Mutating a minibinder against an Ignicoccus PqqD family protein

The binder covers a largely helical face of its target, a PqqD family protein from Ignicoccus, along with the strands and loops at its edge. Leucines and glycines lie on this surface, with glutamates around them. The binder is a 93-residue minibinder with three helices. All structures and outcomes here are computed, and none has been confirmed by experiment.

Target sequence: MLRAEGEVIRVEGNKALLRKGKRKFEMGLGALLLWEAFKEGATVEEVRAQIIALTGMSRDEAERIVHEFVSIGMKSGLIVAPSP

Starting binder: SEEERREKIKKGVREIFKTEEKIYKKLLASSGGSSSFSPFSFYYPSGGSESLYDLSDEAMESLKELYAKVKGIPVEEVSAYDVIKFLVSLFMN

The two are predicted to dock like this:
Amino acid sequence: MLRAEGEVIRVEGNKALLRKGKRKFEMGLGALLLWEAFKEGATVEEVRAQIIALTGMSRDEAERIVHEFVSIGMKSGLIVAPSP
Amino acid sequence: SEEERREKIKKGVREIFKTEEKIYKKLLASSGGSSSFSPFSFYYPSGGSESLYDLSDEAMESLKELYAKVKGIPVEEVSAYDVIKFLVSLFMN
């Protein structure tokens, strides 16, 4: 189970500005979509399935995109694995 | 038709991800320096290829028009964030 943390300050053009504590983050709209998909808590498998259903992309491509996003998000603190 | 609507959504979101991937790859390549970096700090290419944003803008505008029609509001009142939240909500039910 993973959860998105932070808040969206604004969305302008093709990018979003987010904040978590003192840190600010800028991301594209695809990354924002993935971040929002984890907002209420989700597994990687659930979000991958949602992306496939939404876009019709292959399972392999969806897995790569979600894995890359989650890897970067967890390193930055915008995606966390909360304890039970 | 509903099938045309669903295909427009699929196409639009695929274009958003393709544009995001291109921007991410350019950002990663241009930062070939030594230090680590967070792609979430900067997701747009420096020096700007306006054509990449134009492709994403067209997809987003098409999605905004669909959202506006569904909600019965003027398209100029629709934000990109409204569209993103709408797309996520389609799969939470």
């Amino acid at each position: 189970m993973l959860r998105a943390e932070g808040e969206v300050i604004r969305v302008e053009g093709n990018k979003a500005l987010l904040r978590k504590g003192k840190r600010k983050f800028e991301m594209g709209l695809g990354a924002l979509l993935l971040w929002e998909a984890f907002k209420e808590g989700a597994t990687v498998e659930e979000v991958r399935a949602q992306i496939i259903a939404l876009t019709g992309m292959s399972r392999d491509e969806a897995e790569r995109i979600v894995h890359e996003f989650v890897s970067i998000g967890m390193k930055s603190g915008l995606i966390v694995a909360p304890s039970p | 038709s509903e099938e045309e609507r669903r295909e427009k959504i699929k196409k639009g979101v695929r274009e958003i991800f393709k544009t995001e991937e291109k921007i991410y790859k350019k950002l990663l390549a241009s930062s070939g320096g030594s230090s680590s970096f967070s792609p979430f700090s900067f997701y747009y290419p420096s020096g700007g290829s306006e054509s990449l944003y134009d492709l994403s803008d067209e997809a987003m505008e098409s999605l905004k028009e669909l959202y506006a029609k569904v909600k019965g509001i003027p398209v100029e009142e629709v934000s990109a964030y409204d569209v993103i939240k709408f797309l996520v909500s389609l799969f939470m039910n």

Mutations are always in the binder. Each design is made from, and compared with, the current lead, which at first is the starting binder.

1. What is the binding consequence of R14->Y with Y81->D? Prediction: Decline. In the current lead, R14 on helix 1 rests against target T55. Y81 on helix 3 covers target V8, V11, L32 and E36, and hydrogen-bonds to that glutamate. Aspartate is shorter and would bring like charge toward E36, while tyrosine puts a rigid ring at position 14. The variant cannot be placed reliably on the target, so its contacts cannot separate these explanations.

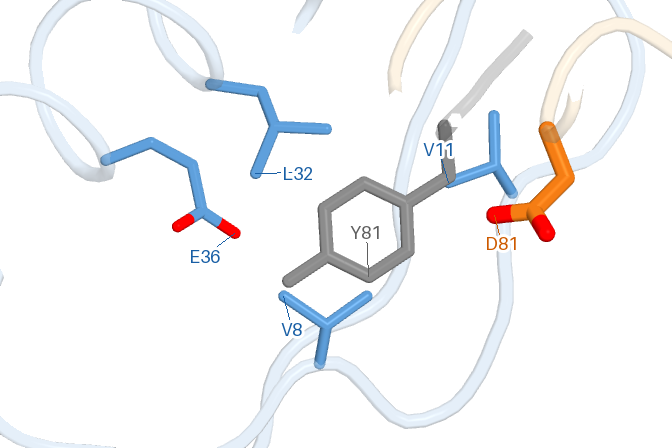
Y81->D beside target V8, V11, L32 and E36, with the old side chain gray, the new one orange and target residues blue. These views use one predicted model apiece and draw its polar contacts as dashes; some don't hold up in repeat predictions, and the text doesn't count them.

2. What would you expect from K10->Y with E20->L? Prediction: Expect weaker binding, likely. Both sit on helix 1, K10 against target T55 and E20 against target G28 and G30, where a target helix begins. Glycines leave the backbone accessible to polar partners, a role leucine cannot fill. That is only a possible cause, since the variant's position on the target is uncertain.

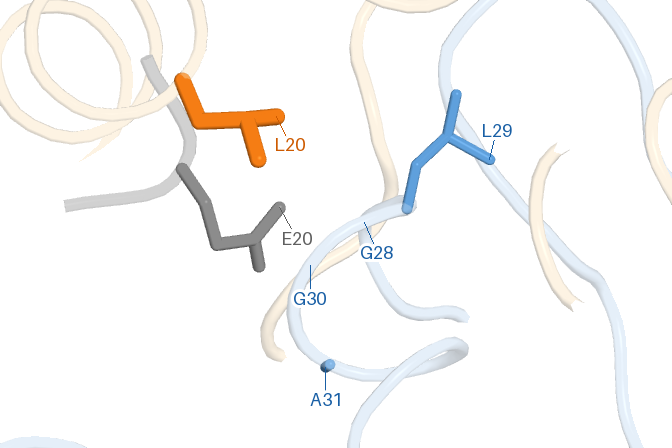
E20->L near target G28, L29, G30 and A31.

3. Categorise R14->L with S56->I: affinity-enhancing, affinity-reducing or affinity-neutral. Prediction: Strongly affinity-enhancing. L14 keeps arginine's contact with target T55 and adds M57. On helix 2, I56 sits firmly against target N14, which serine only grazed. Binder E20 and M60 also reach target L29, while Y43 leaves target M27. Both branched, nonpolar side chains plausibly fill their spaces better, though their contributions cannot be separated. This design becomes the current lead.

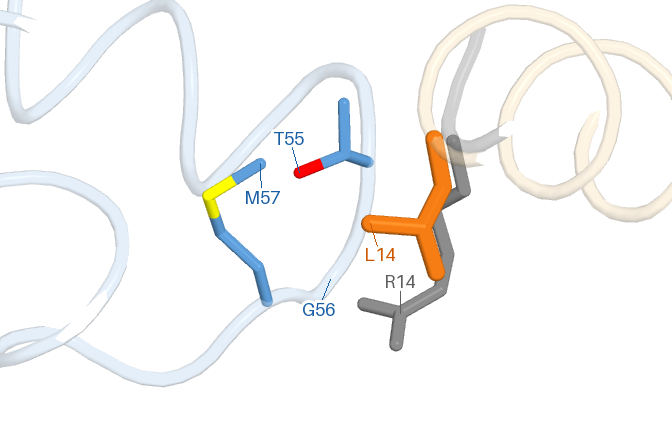
R14->L beside target T55, G56 and M57.

4. Is binding gained or reduced with E20->M and F40->L? Prediction: Reduced. In the current lead, E20 hydrogen-bonds to the backbone of target L29 and G30. F40, in a loop, lies against target F25 and I72 and makes a backbone hydrogen bond with E26. Neither replacement keeps a stable contact, and the binder shifts. Methionine cannot stand in for a carboxylate and leucine offers less surface than a ring, so either could be responsible.

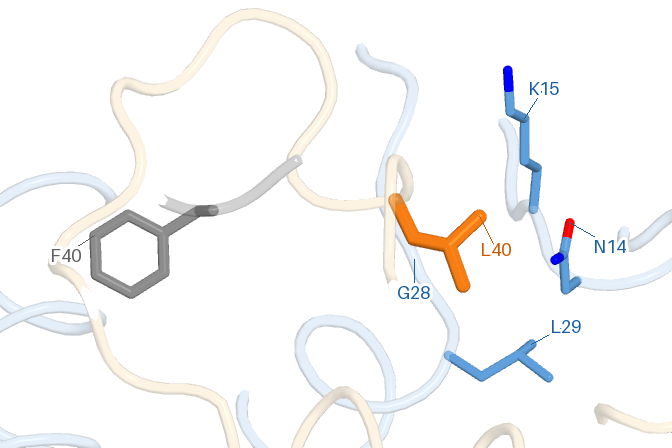
F40->L with target N14, K15, G28 and L29.

5. Give a verdict on the effect on binding of G12->L with M92->S. Prediction: Improvement. Position 12 on helix 1 has no lasting target contact before or after. Near the binder's end, M92 brushes target A37, E40 and Q50, and serine brushes only Q50. Binder A80 gains target V11, but several other contacts lapse, so the interface does not explain the gain. Replacing glycine may steady the helix. Both mutations pass into the current lead.

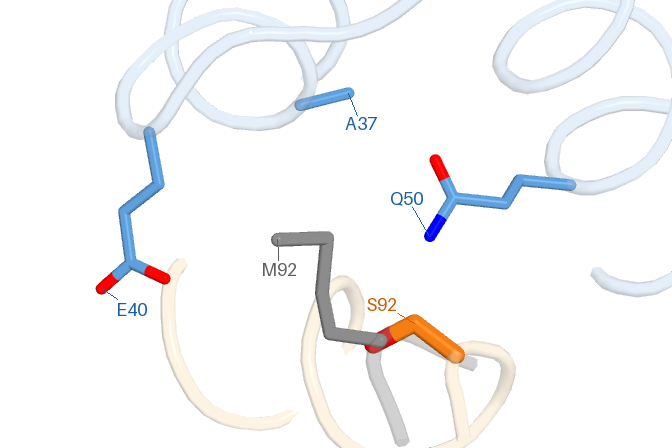
M92->S near target A37, E40 and Q50.

6. What should happen if E21->R and F40->Y are applied? Prediction: Expect much weaker binding, probably. E21 on helix 1 lies near the like-charged target E61 but forms a salt bridge with target R64. Arginine pairs with E61 instead and touches M57. F40, here against target A31 and F69, becomes a tyrosine that only skims E26. The binder moves, and helix 1 loses contacts with target L29, T55 and M57. The added hydroxyl may suit the nonpolar site poorly, or the new charge pairing may pull the helix out of position.

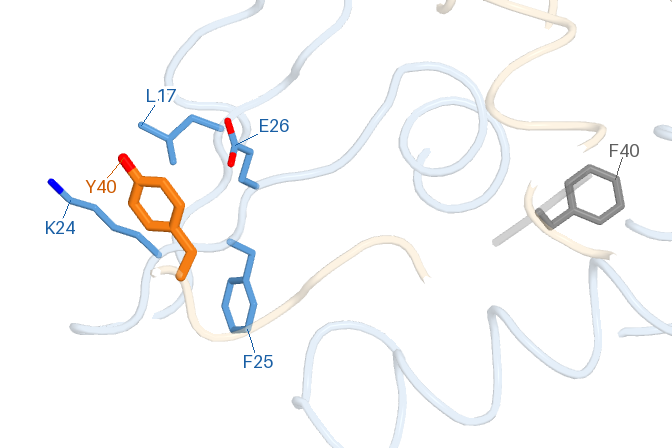
F40->Y with target L17, K24, F25 and E26.

7. Is E20->M with F42->E affinity-enhancing, affinity-reducing or affinity-neutral? Prediction: Strongly affinity-reducing. Methionine again gives up the hydrogen bonds to the backbone of target L29 and G30. In the loop, F42 leans on target I72, whereas glutamate finds no regular partner. The binder is displaced, as in design 4, which points toward their shared mutation, although a charge beside isoleucine may add to the cost.

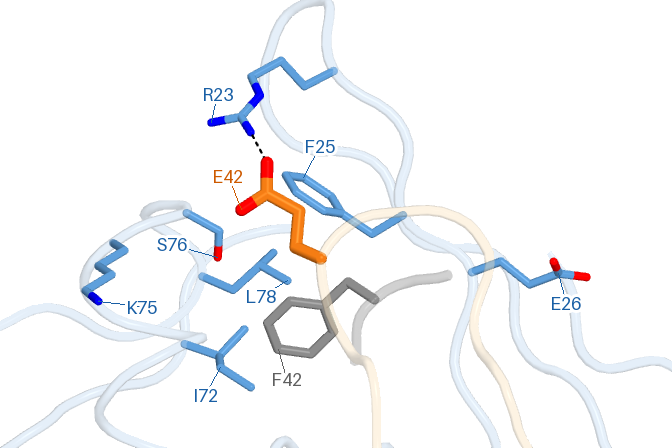
F42->E near target F25, E26 and I72.

8. Do D57->N and Y81->D gain or reduce binding? Prediction: Neither; it is about unchanged. On helix 2, D57 hydrogen-bonds to target N14, including its backbone, while asparagine merely rests there. D81 keeps target V11 but loses V8 and the hydrogen bond to E36. New contacts elsewhere, such as binder F17 with target I51, may compensate. These hydrogen bonds appear dispensable, and R14->Y becomes the likelier cause of the decline in design 1. The current lead stays.

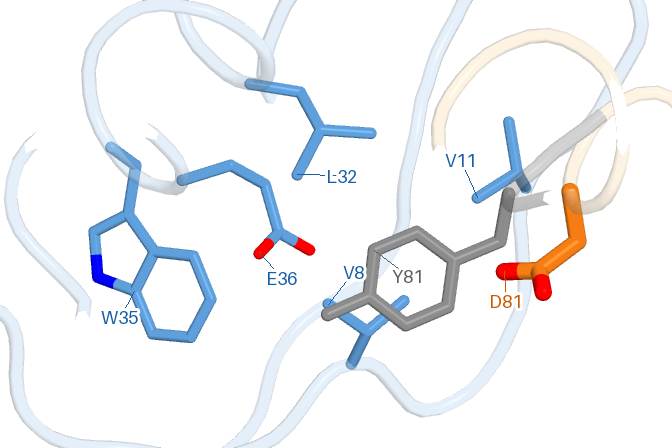
Y81->D beside target V8, V11, L32, W35 and E36.

9. Sum up the binding effect of Y81->F with F91->N. Prediction: None. Phenylalanine at 81 covers target V8, V11, L32 and E36 without the hydroxyl's hydrogen bond. At the far end of helix 3, F91 touches target A53 and L54, and asparagine retains only A53. Neither the hydroxyl at 81 nor the ring at 91 seems essential. Neither mutation is kept.

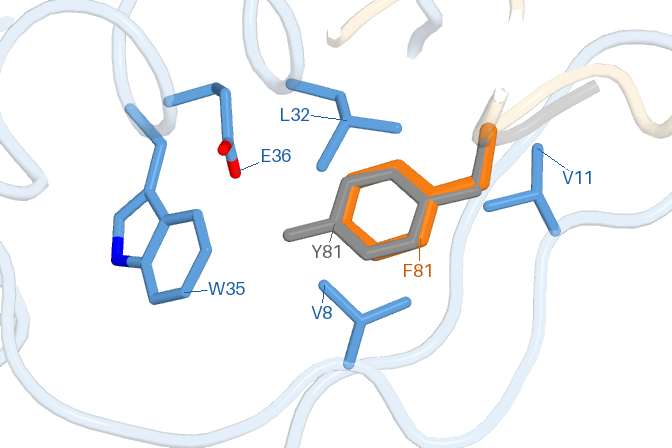
Y81->F beside target V8, V11, L32, W35 and E36.

10. What would you expect of a binder carrying S49->L and F91->E? Prediction: Expect stronger binding, probably. Loop position 49 makes no persistent target contact in either form. E91 keeps target A53 and L54 and adds Q50, which also gains a hydrogen bond to the backbone of binder V88. Glutamate may suit this partly polar edge because its stem can pack while its tip stays hydrated, though an indirect effect of L49 is possible. This design is now the current lead.

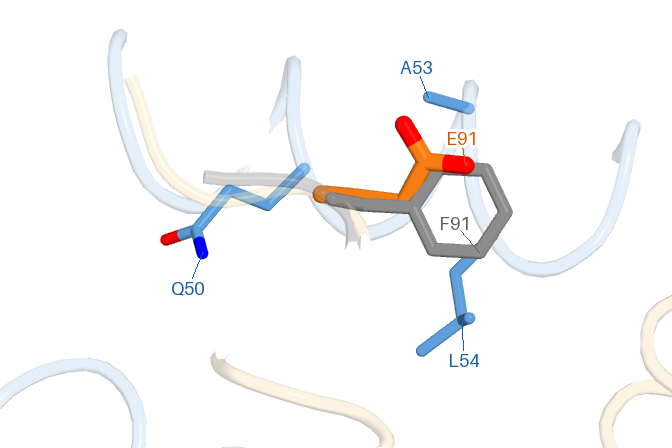
F91->E beside target Q50, A53 and L54.

11. Classify Y43->F with E91->F as enhancing, reducing or neutral for affinity. Prediction: Affinity-reducing. Loop residue Y43 only grazes target E26, and phenylalanine loses even that. The restored F91 contacts target A37, Q50 and L54 but not A53, and binder I16, F40 and K85 each lose a contact. Together with design 10, this suggests that glutamate serves better than phenylalanine at 91, although both comparisons include a second mutation.

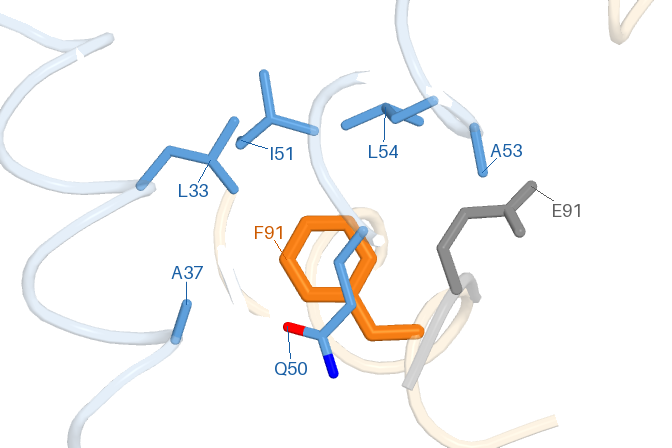
E91->F among target L33, A37, Q50, I51, A53 and L54.

12. With L14->D and L87->W, is binding gained or reduced? Prediction: Greatly reduced. L14 lies on target T55 and M57, and L87 on helix 3 lies on target L33 and L54. No dependable arrangement emerges for the variant. Aspartate would put a charge against methionine, and tryptophan may be too bulky for the space beside the target's leucines. Either could disrupt this nonpolar patch.

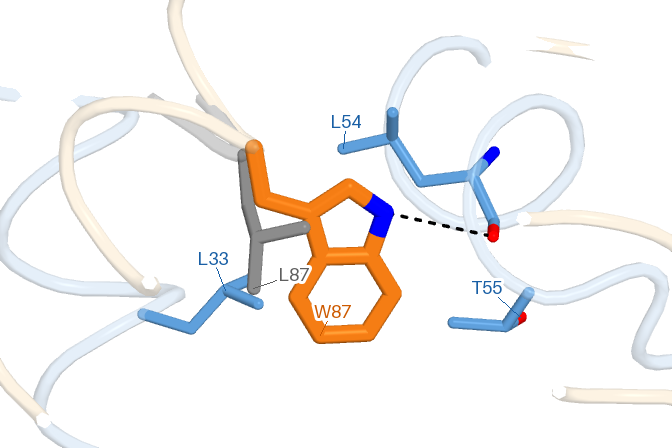
L87->W near target L33, L54 and T55.

13. In a word or two, what follows for binding from V13->E with L14->H? Prediction: Steep decline. These helix 1 neighbours together cover target L54, T55 and M57. The variant's placement is uncertain, so no new contacts can be trusted. Burying a carboxylate and a polar ring probably costs hydration without supplying partners in return. Among the residues tried at 14, only leucine appears in an improved design.

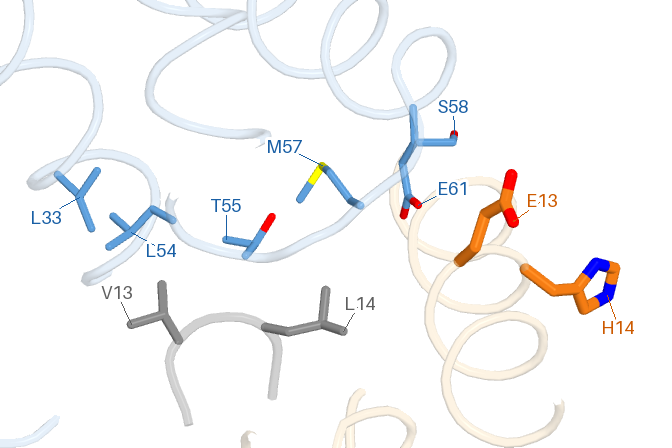
V13->E and L14->H near target L33, L54, T55 and M57.

14. What would you expect after F42->Y and I56->V? Prediction: Expect roughly unchanged binding. In the current lead, F42 only skims target F25 and E26, and tyrosine still skims E26. Valine keeps isoleucine's contacts with target N14 and L29, although binder F40 loses target F69. Both substitutions conserve side-chain character, aromatic at 42 and branched at 56, which probably explains the tolerance. The current lead is retained.

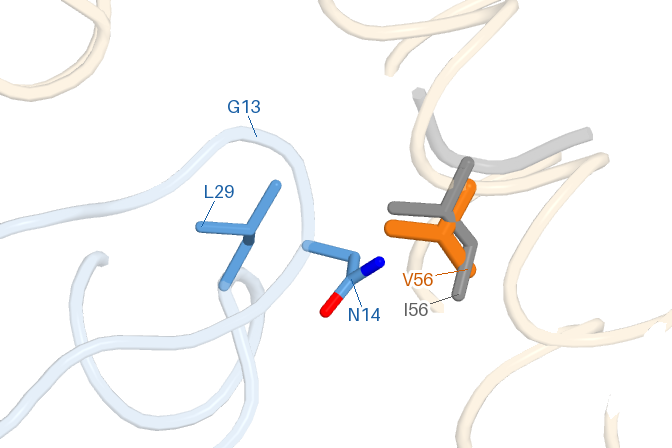
I56->V beside target G13, N14 and L29.

15. Categorise E20->R with F42->R: enhancing, reducing or neutral for affinity. Prediction: Strongly affinity-reducing. F42 has only slight contact to lose, but E20 sits on target G28 and hydrogen-bonds to the backbone of L29 and G30. The variant has no trustworthy pose. The start of a helix exposes NH groups that welcome a carboxylate, whereas arginine is a positively charged donor. That mismatch is a plausible cause, with R42 possibly contributing.

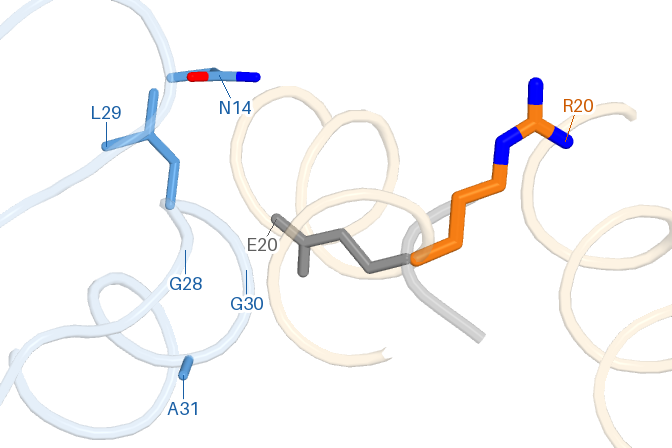
E20->R near target N14, G28, L29, G30 and A31.

16. Is binding gained or reduced by F42->I with L87->K? Prediction: Greatly reduced. I42 brushes target E26, much as phenylalanine does. K87 keeps target L54 but loses L33, and its helix 3 neighbours suffer too: K85 leaves target E36, and V88 loses its hydrogen bond with target Q50. A charge beside two leucines is the likelier problem, though the loss of the ring at 42 may also matter.

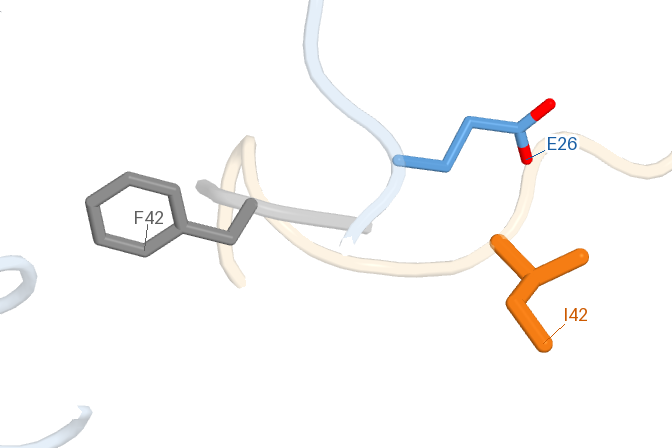
F42->I near target E26.

17. Describe the binding consequence of K18->E with K85->R. Prediction: None. K18 on helix 1 forms a salt bridge with target E61, and glutamate makes no lasting contact in its place. On helix 3, arginine rests against target E36 just as lysine does. The salt bridge seems to contribute little, perhaps because water competes for both charges. The mutations are not carried forward.

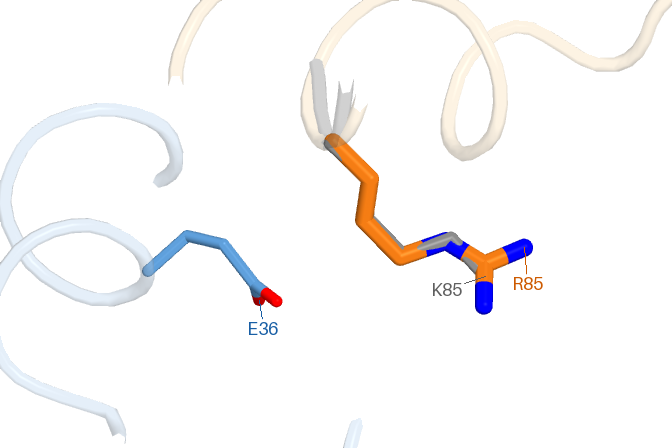
K85->R beside target E36.

18. What would you expect if V13->R and K18->Y were applied? Prediction: Expect much weaker binding, likely. V13 nestles against target L54 and T55, while K18 pairs with target E61. The variant cannot be positioned with confidence. Since design 17 tolerates losing that salt bridge, suspicion falls on the long, charged arginine in valine's compact site, although tyrosine's bulk at 18 is not cleared.

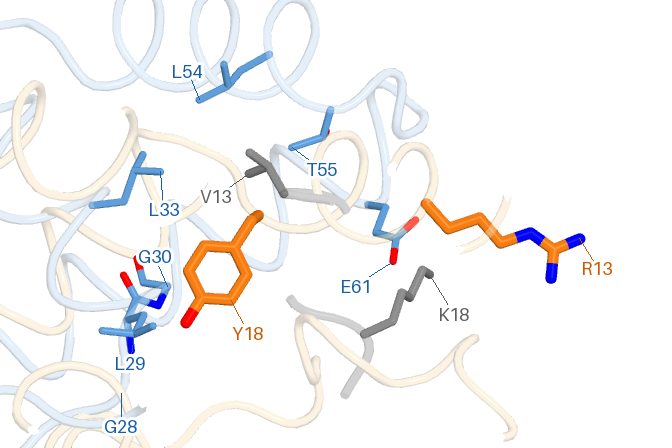
V13->R and K18->Y near target L33, L54, T55 and E61.

The best overall is design 10, which carries G12->L, R14->L, S49->L, S56->I, F91->E and M92->S. It has a confidently modelled interface and is predicted to bind far better than the starting binder.

Final binder: SEEERREKIKKLVLEIFKTEEKIYKKLLASSGGSSSFSPFSFYYPSGGLESLYDLIDEAMESLKELYAKVKGIPVEEVSAYDVIKFLVSLESN

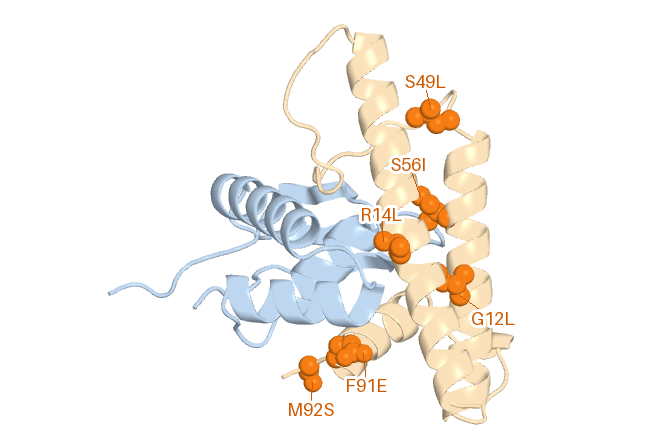
The final complex, with the target pale blue, the binder pale orange and side chains that differ from the start as orange spheres.

Because mutations come in pairs, the preferences of single positions are inferences. The predictions favor covering target L33, L54, T55 and M57 with modest nonpolar side chains: valine at binder position 13 and leucine at 14 and 87. Binder F17 and I84 extend this packing, though neither is mutated here. The predictions also favor glutamate at 20, facing the backbone of target L29 and G30, and phenylalanine at 40, near target A31 and F69. Isoleucine or valine suits position 56 against target N14 and L29, glutamate suits 91 beside target Q50, and an aromatic ring is the safest choice at 42.

Binder positions 18, 57, 81 and 85 look more forgiving, and the salt bridge and hydrogen bonds tested there count for little in predicted binding. The predictions argue against charges at 13, 14 or 87, large rings at 14 or 87, and any loss of the carboxylate at 20.